Nanobody variants against a bacterial DUF433 domain-containing protein

Target, the DUF433 domain-containing protein: MKVRKRTELGQYIVADPDICHGQLTFKGTRIMVKSVLYYVAKDKDWDWIAQEYDGSVKREAIAEAVALANDALLEKMGEQRRAA

Starting nanobody, numbered sequentially along the chain: QVQLQESGGGLVQAGGSLRVSCAASGRISDFYSVAWFRQAPGKEREFLAAMVRDGRTLYGDSVRGRFTISRDYAKNSVDLQLDGLRPEDTAVYYCAATRRVLISSDPEEYDYWGQGTQVTVSS

Modelled complex:
């Protein structure tokens, strides 16, 4: 994703060019979405994930991150179909 | 060619409310993401709210708590309820949509745009 300005992708998730080089982060933090998704993929308890970041990433934010990941997978399928 | 059409704009006193609606020439639910933007003269388009098919919503910081996006299945529309209106809310309100599976505050992510509806808030 090419980010020229702060873009909100959810209630909790933002892409801001001044934060982590425009990677997806949780609003008000420098915590990258990919780090949280890594923990989800490692079968970490979501309350444990929230505690790892001192409560800065709530369960609702984790759920949003998973939803955005699913959006990206589905869009990739749709993009290939439209291009064909 | 699918077209979006906004309705419900008008003149309202400060502190008042309006409801703007977005309909498509087909079904509005055929779009995964539907969003509202506004643009005042001489300003960039401002993101207001978006809703995706699975029910997730996103609000711009300036309107959070005052504006509410919702889907009206009976009217086949995506509506934006505008409450607590102020003169600085005066603008043309635009509906935008995409079939792409995403939610975003970036207007460049949306492929379909309506012609806009004027909302004017007097003091």
């Amino acid at each position: 994703m090419k980010v020229r300005k702060r873009t909100e992708l959810g209630q909790y998730i933002v892409a801001d060019p001044d934060i982590c080089h425009g990677q997806l982060t949780f609003k008000g933090t420098r915590i990258m979405v990919k780090s949280v998704l890594y923990y989800v993929a490692k079968d970490k308890d979501w309350d444990w994930i929230a505690q790892e970041y001192d409560g800065s990433v709530k369960r609702e934010a984790i759920a949003e991150a998973v939803a955005l990941a699913n959006d990206a997978l589905l869009e990739k399928m749709g993009e290939q179909r439209r291009a064909a | 060619q699918v077209q979006l059409q906004e309705s419900g704009g008008g003149l309202v006193q400060a502190g008042g409310s309006l409801r703007v609606s977005c309909a498509a020439s087909g079904r509005i639910s055929d779009f995964y993401s539907v969003a509202w933007f506004r643009q005042a003269p001489g300003k960039e388009r401002e993101f207001l709210a978006a809703m995706v098919r699975d029910g997730r919503t996103l609000y711009g910081d300036s309107v959070r708590g005052r504006f509410t996006i919702s889907r009206d299945y009976a009217k086949n529309s995506v509506d934006l309820q505008l409450d607590g209106l102020r003169p600085e809310d005066t603008a043309v309100y635009y509906c935008a949509a995409t079939r792409r599976v995403l939610i975003s505050s970036d207007p460049e992510e949306y492929d379909y745009w309506g012609q806009g509806t004027q909302v004017t808030v007097s003091s």

Every structure and outcome here is a computed prediction, not an assay result.

1. The first variant makes T57A, R100K and I103E in the starting nanobody, our initial working design. T57 grazes target Q11, R100 forms a salt bridge with target E75, and I103 brushes target E8, L9 and L68. Predicted binding deteriorates sharply. No reliable pose emerges, but I suspect a glutamate at 103 sits poorly beside an acid and two leucines. The changes are dropped.

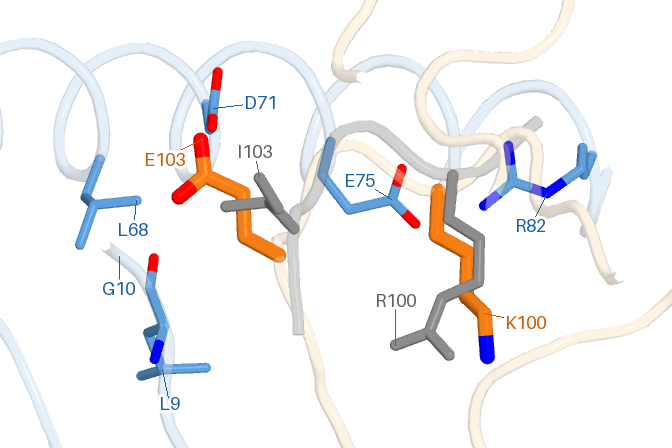
R100K and I103E on the earlier design's pose, near target L9, L68 and E75, with old side chains gray, new ones orange and target residues blue. The close-ups each come from a single predicted structure, whose polar contacts are dashed; some don't hold up in repeat predictions, and the text doesn't count them.

2. Next come L58R and E108D. L58 rests against target E8, L9 and G10, while E108 has no steady contact. The prediction is worse than for the working design. R58 pairs with target E8 and hydrogen-bonds to the G10 backbone, and D108 pairs with target K5. But the pose shifts, and R58 lies near the like-charged target K27. The new salt bridges apparently do not repay the disturbance, and neither change is kept.

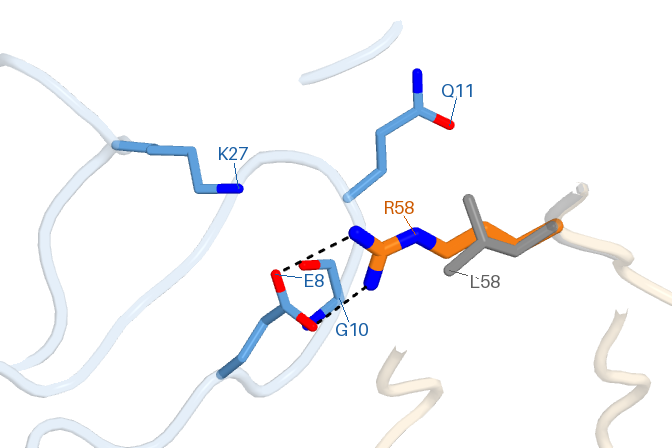
L58R with target E8, G10, Q11 and K27, the old binder laid onto the new pose.

3. Y59N and S104H replace residues at the edge of contact: Y59 skims target E8, and S104 skims target T7, E8 and L9. After these changes, the binder is expected to bind far more loosely. The model cannot place it convincingly, and such faint original contacts do not explain the loss. The working design stands.

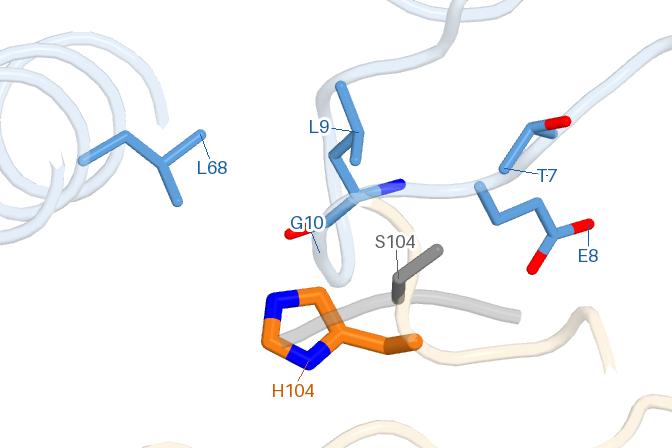
S104H beside target T7, E8, L9 and L68.

4. Y59R is paired with V101Y. Y59 only grazes target E8, whereas V101 lies against D71, L74 and E75 of a target helix, its backbone hydrogen-bonded to E75. The predicted result is a gain, and this becomes the working design. Y101 keeps the valine's contacts, and the R59 backbone bonds to target Q11. Binder Y32 now presses against target D71, while binder D54 no longer crowds that like charge. The larger ring may cover the helix better, though either change could be responsible.

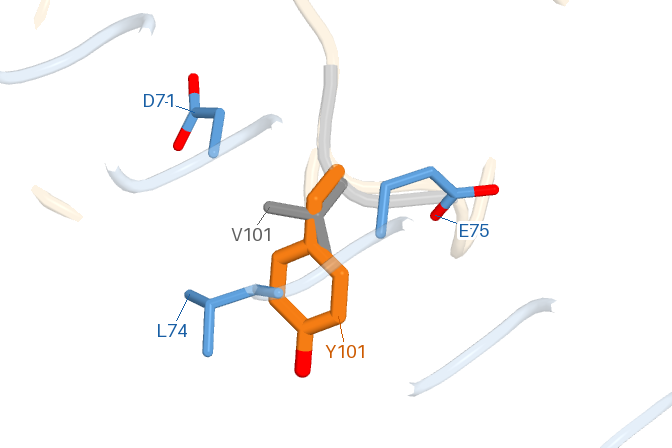
V101Y with target D71, L74 and E75.

5. This variant carries Y32K, P107D and E109I. Y32 leans on target D71 and hydrogen-bonds to it, P107 has no steady contact, and E109 just reaches target M1. Modelled binding falls steeply, with no dependable pose, so all are discarded. Lysine might seem a natural partner for an aspartate, but it gives up the ring's flat surface. Losing the proline could also loosen CDR3.

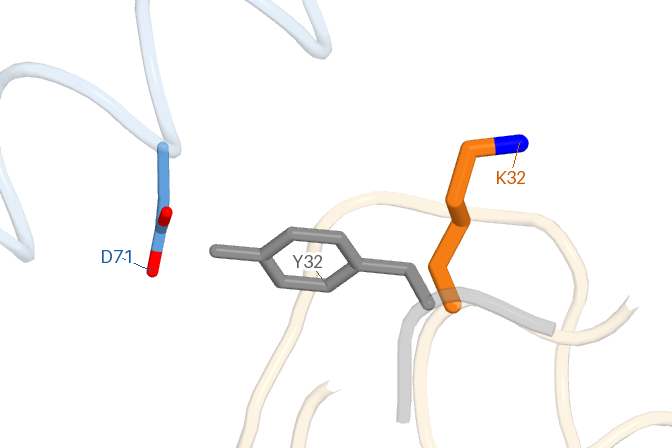
Y32K next to target D71.

6. R59Y restores the original tyrosine, alongside S104G and D106N. The R59 backbone bonds to target Q11, S104 brushes target T7 to L9, and D106 brushes T7. The computed call is worse. N106 settles against T7, but G104 no longer reaches it, Y59 loses the Q11 bond, and binder D54 again approaches target D71. The lost bond and renewed repulsion may outweigh the added contact, and we keep the working design.

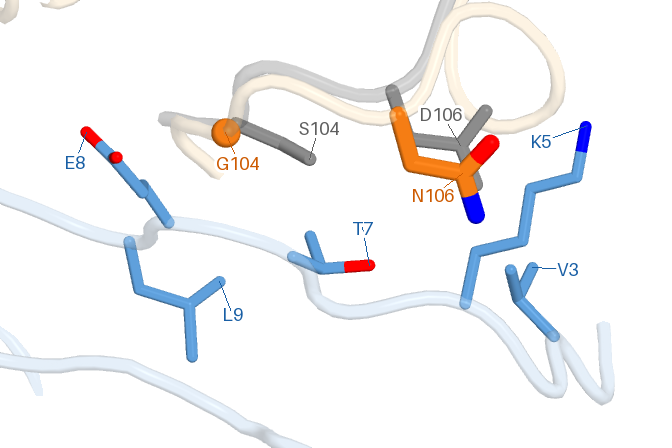
S104G and D106N near target K5, T7, E8 and L9.

7. Now take T57I, R100T and I103L. T57 lightly touches target Q11, R100 rests on target E75, and I103 skims target E8, L9 and L68. With these changes, the binder is predicted to hold more loosely. I57 and T100 keep similar contacts, L103 trades L68 for target G10, and binder D54 comes close to target D71. Removing a positive charge beside the acidic helix is one plausible cost. This variant is set aside.

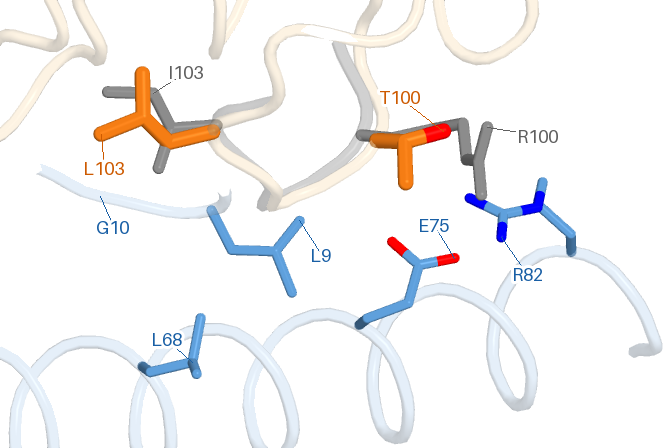
I103L and R100T with target L9, G10, L68 and E75.

8. T57I returns with L58I and R59D, all in CDR2. T57 grazes target Q11, L58 lies across target E8, L9 and G10, and R59 makes its backbone bond to Q11. The predicted result is a gain, and all three enter the working design. Little changes in the contacts: I57 also brushes G10, I58 covers the same residues, and D59 keeps the bond. Beta-branched isoleucines may steady the strand, and an acid may suit the nearby target K27, but the contacts do not settle the matter.

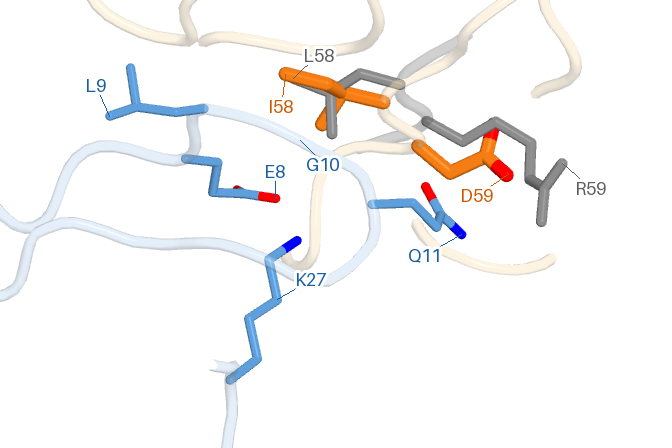
L58I and R59D with target E8, L9, G10, Q11 and K27.

9. Here the changes are R56W, Y101F and P107Q. R56 touches target A67 and forms a salt bridge with target D71, Y101 covers target D71, L74 and E75, and P107 grazes target K5. Predicted binding deteriorates badly, and the variant is dropped without a trustworthy pose. Tryptophan cannot supply the salt bridge, which is my first suspect, although the tyrosine's lost hydroxyl may matter too.

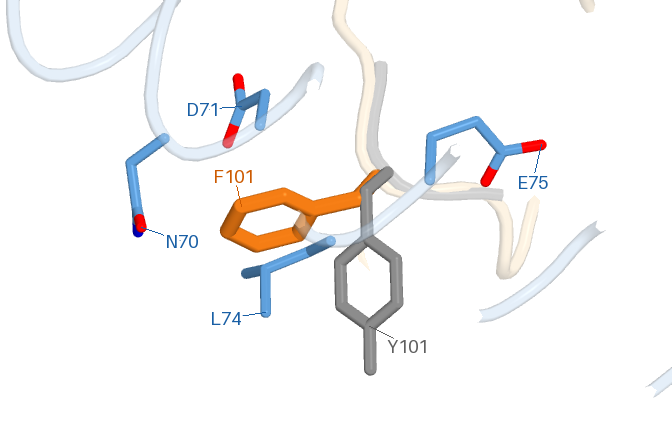
Y101F on the earlier design's pose, near target D71, L74 and E75.

10. Y32S and Y101K replace both tyrosines on the target helix, Y32 at D71 and Y101 across D71, L74 and E75. The modelled verdict is far worse, with no settled pose, so both tyrosines stay. Serine keeps a hydroxyl but has little reach, and lysine offers charge without a ring. This acidic patch seems to need shape as well as charge.

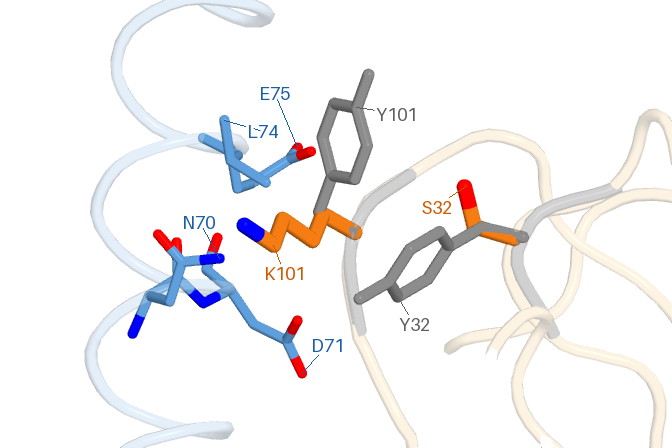
Y101K and Y32S on the earlier design's pose, with target D71, L74 and E75.

11. R100G and Y101M alter adjacent CDR3 residues, R100 resting on target E75 and Y101 on target D71, L74 and E75. After this pair, expected binding is much weaker. No convincing pose is found, and the pair is abandoned. Glycine removes a side chain and methionine is flexible, so together they may leave the loop too mobile to sit on the helix.

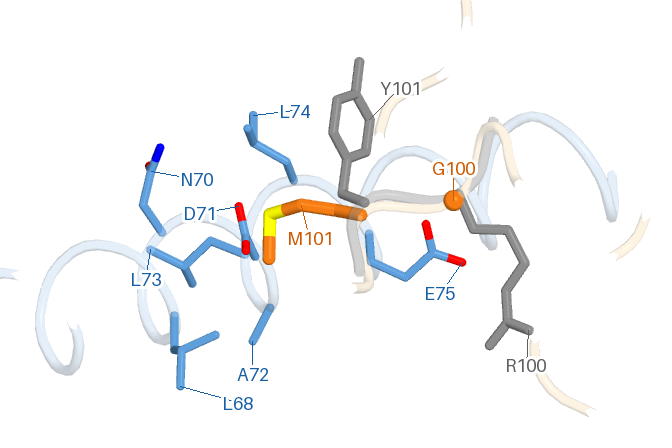
Y101M and R100G on the earlier design's pose, along target L68 and N70 to E75.

12. V52S accompanies Y101V, a return to the starting valine. V52 has no steady target contact, while Y101 spans target D71, L74 and E75. The prediction is a large loss, without a reliable pose, and neither change is kept. Valine at 101 did give a pose in the starting design, so it may not be the whole cause. V52 could be supporting the binding loops from within.

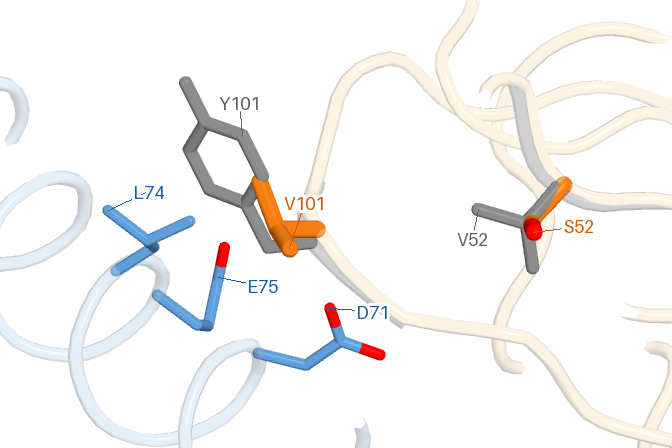
Y101V and V52S on the earlier design's pose, with target D71, L74 and E75.

13. Y32F and Y101F remove the hydroxyls from the rings on target D71, and S104D replaces a serine skimming target T7 to L9. Computed binding drops heavily, and the variant, lacking a credible pose, is discarded. F32 cannot make the tyrosine's hydrogen bond to D71, and D104 would put an acid near target E8. Either could hurt, so F101 cannot be judged alone.

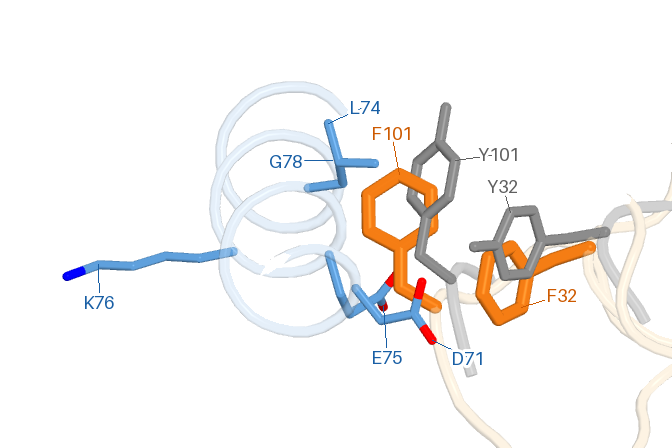
Y101F and Y32F on the earlier design's pose, near target D71, L74 and E75.

14. D59S, I103S and S104N come together. The D59 backbone bonds to target Q11, I103 brushes target E8, L9 and L68, and S104 brushes target T7 to L9. The predicted call is worse. S59 keeps the bond and N104 sits more firmly on T7 and L9, but S103 reaches only L9, and binder I58 loses its hold on E8 and L9. The isoleucine at 103 may help seat this part of the interface. The working design is unchanged.

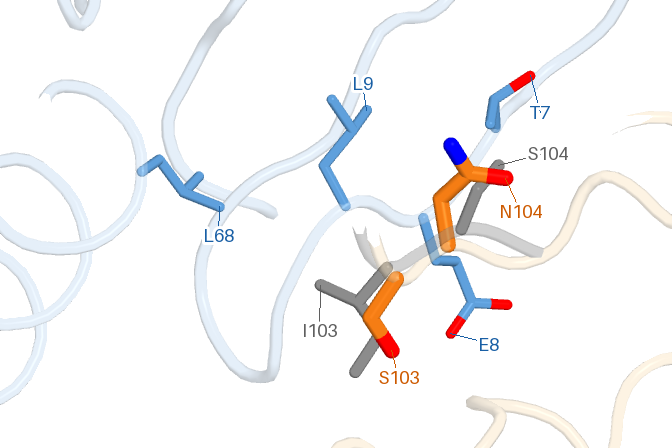
S104N and I103S with target T7, E8, L9 and L68.

15. Consider D59L, S104P and S105P. D59 bonds to target Q11 and S104 grazes target T7 to L9, while S105 holds target E8 through backbone and side-chain hydrogen bonds. The binder is then predicted to bind far more loosely, with no secure pose, and the changes are dropped. Proline has neither an amide hydrogen nor a hydroxyl, so it probably breaks the pairing with E8. Consecutive prolines may also distort the loop.

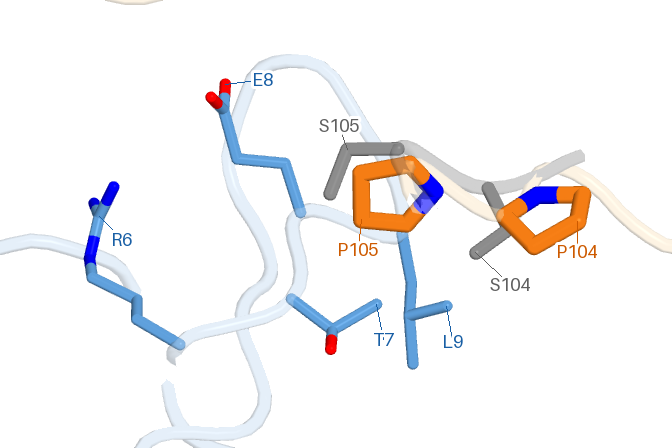
S105P and S104P on the earlier design's pose, beside target R6, T7, E8 and L9.

16. I103G is combined with S104N. I103 lightly touches target E8, L9 and L68, and S104 lightly touches target T7 to L9. The modelled result is a large loss, so neither is carried forward. N104 again rests on T7 and L9, and binder D59 adds a hydrogen bond to target Q11, but G103 loses L68. The drop exceeds that of variant 14, which would fit a need for bulk or stiffness at 103, though the two also differ at 59.

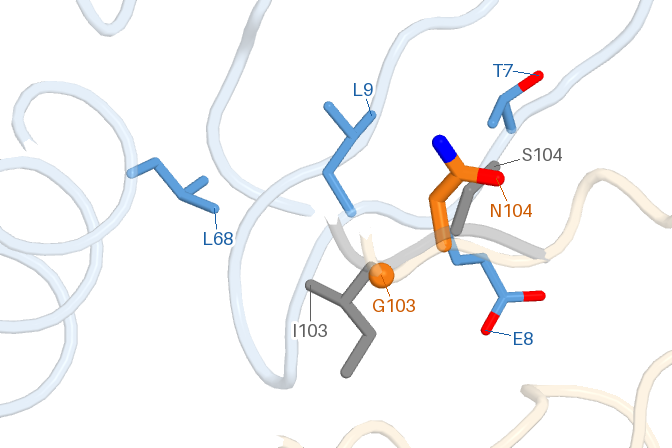
S104N and I103G with target T7, E8, L9 and L68.

The best design overall is variant 8, carrying T57I, L58I, Y59D and V101Y relative to the start. It is predicted to bind far better than the starting nanobody, with moderate confidence in the modelled interface.

Its sequence: QVQLQESGGGLVQAGGSLRVSCAASGRISDFYSVAWFRQAPGKEREFLAAMVRDGRIIDGDSVRGRFTISRDYAKNSVDLQLDGLRPEDTAVYYCAATRRYLISSDPEEYDYWGQGTQVTVSS

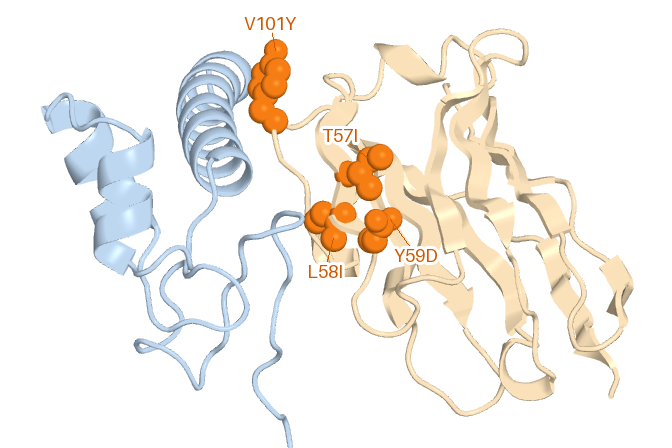
The whole final complex, with the target pale blue, the binder pale orange and side chains that differ from the start as orange spheres.

The predictions favor a binder that holds two parts of this target, though changes always came in groups and single-position preferences remain inferences. On the helix from target A67 to E75, they favor tyrosines at binder 32 and 101, combining rings with polar groups, and arginines at 56 and 100 facing target D71 and E75.

On the loop from target R6 to Q11, they favor a compact hydrophobic residue at binder 58, a backbone at 59 placed to bond with Q11, and serine at 105 to pair with E8. Binder D61 adds salt bridges to target R6 and K27 in the final model, despite lying near E8. Isoleucine at 103 and serine at 104 seem worth keeping, light as their contacts are.

The predictions argue against trading the tyrosines for lysine or smaller residues, trimming 103, putting prolines at 104 and 105, and adding salt bridges at the expense of the existing fit.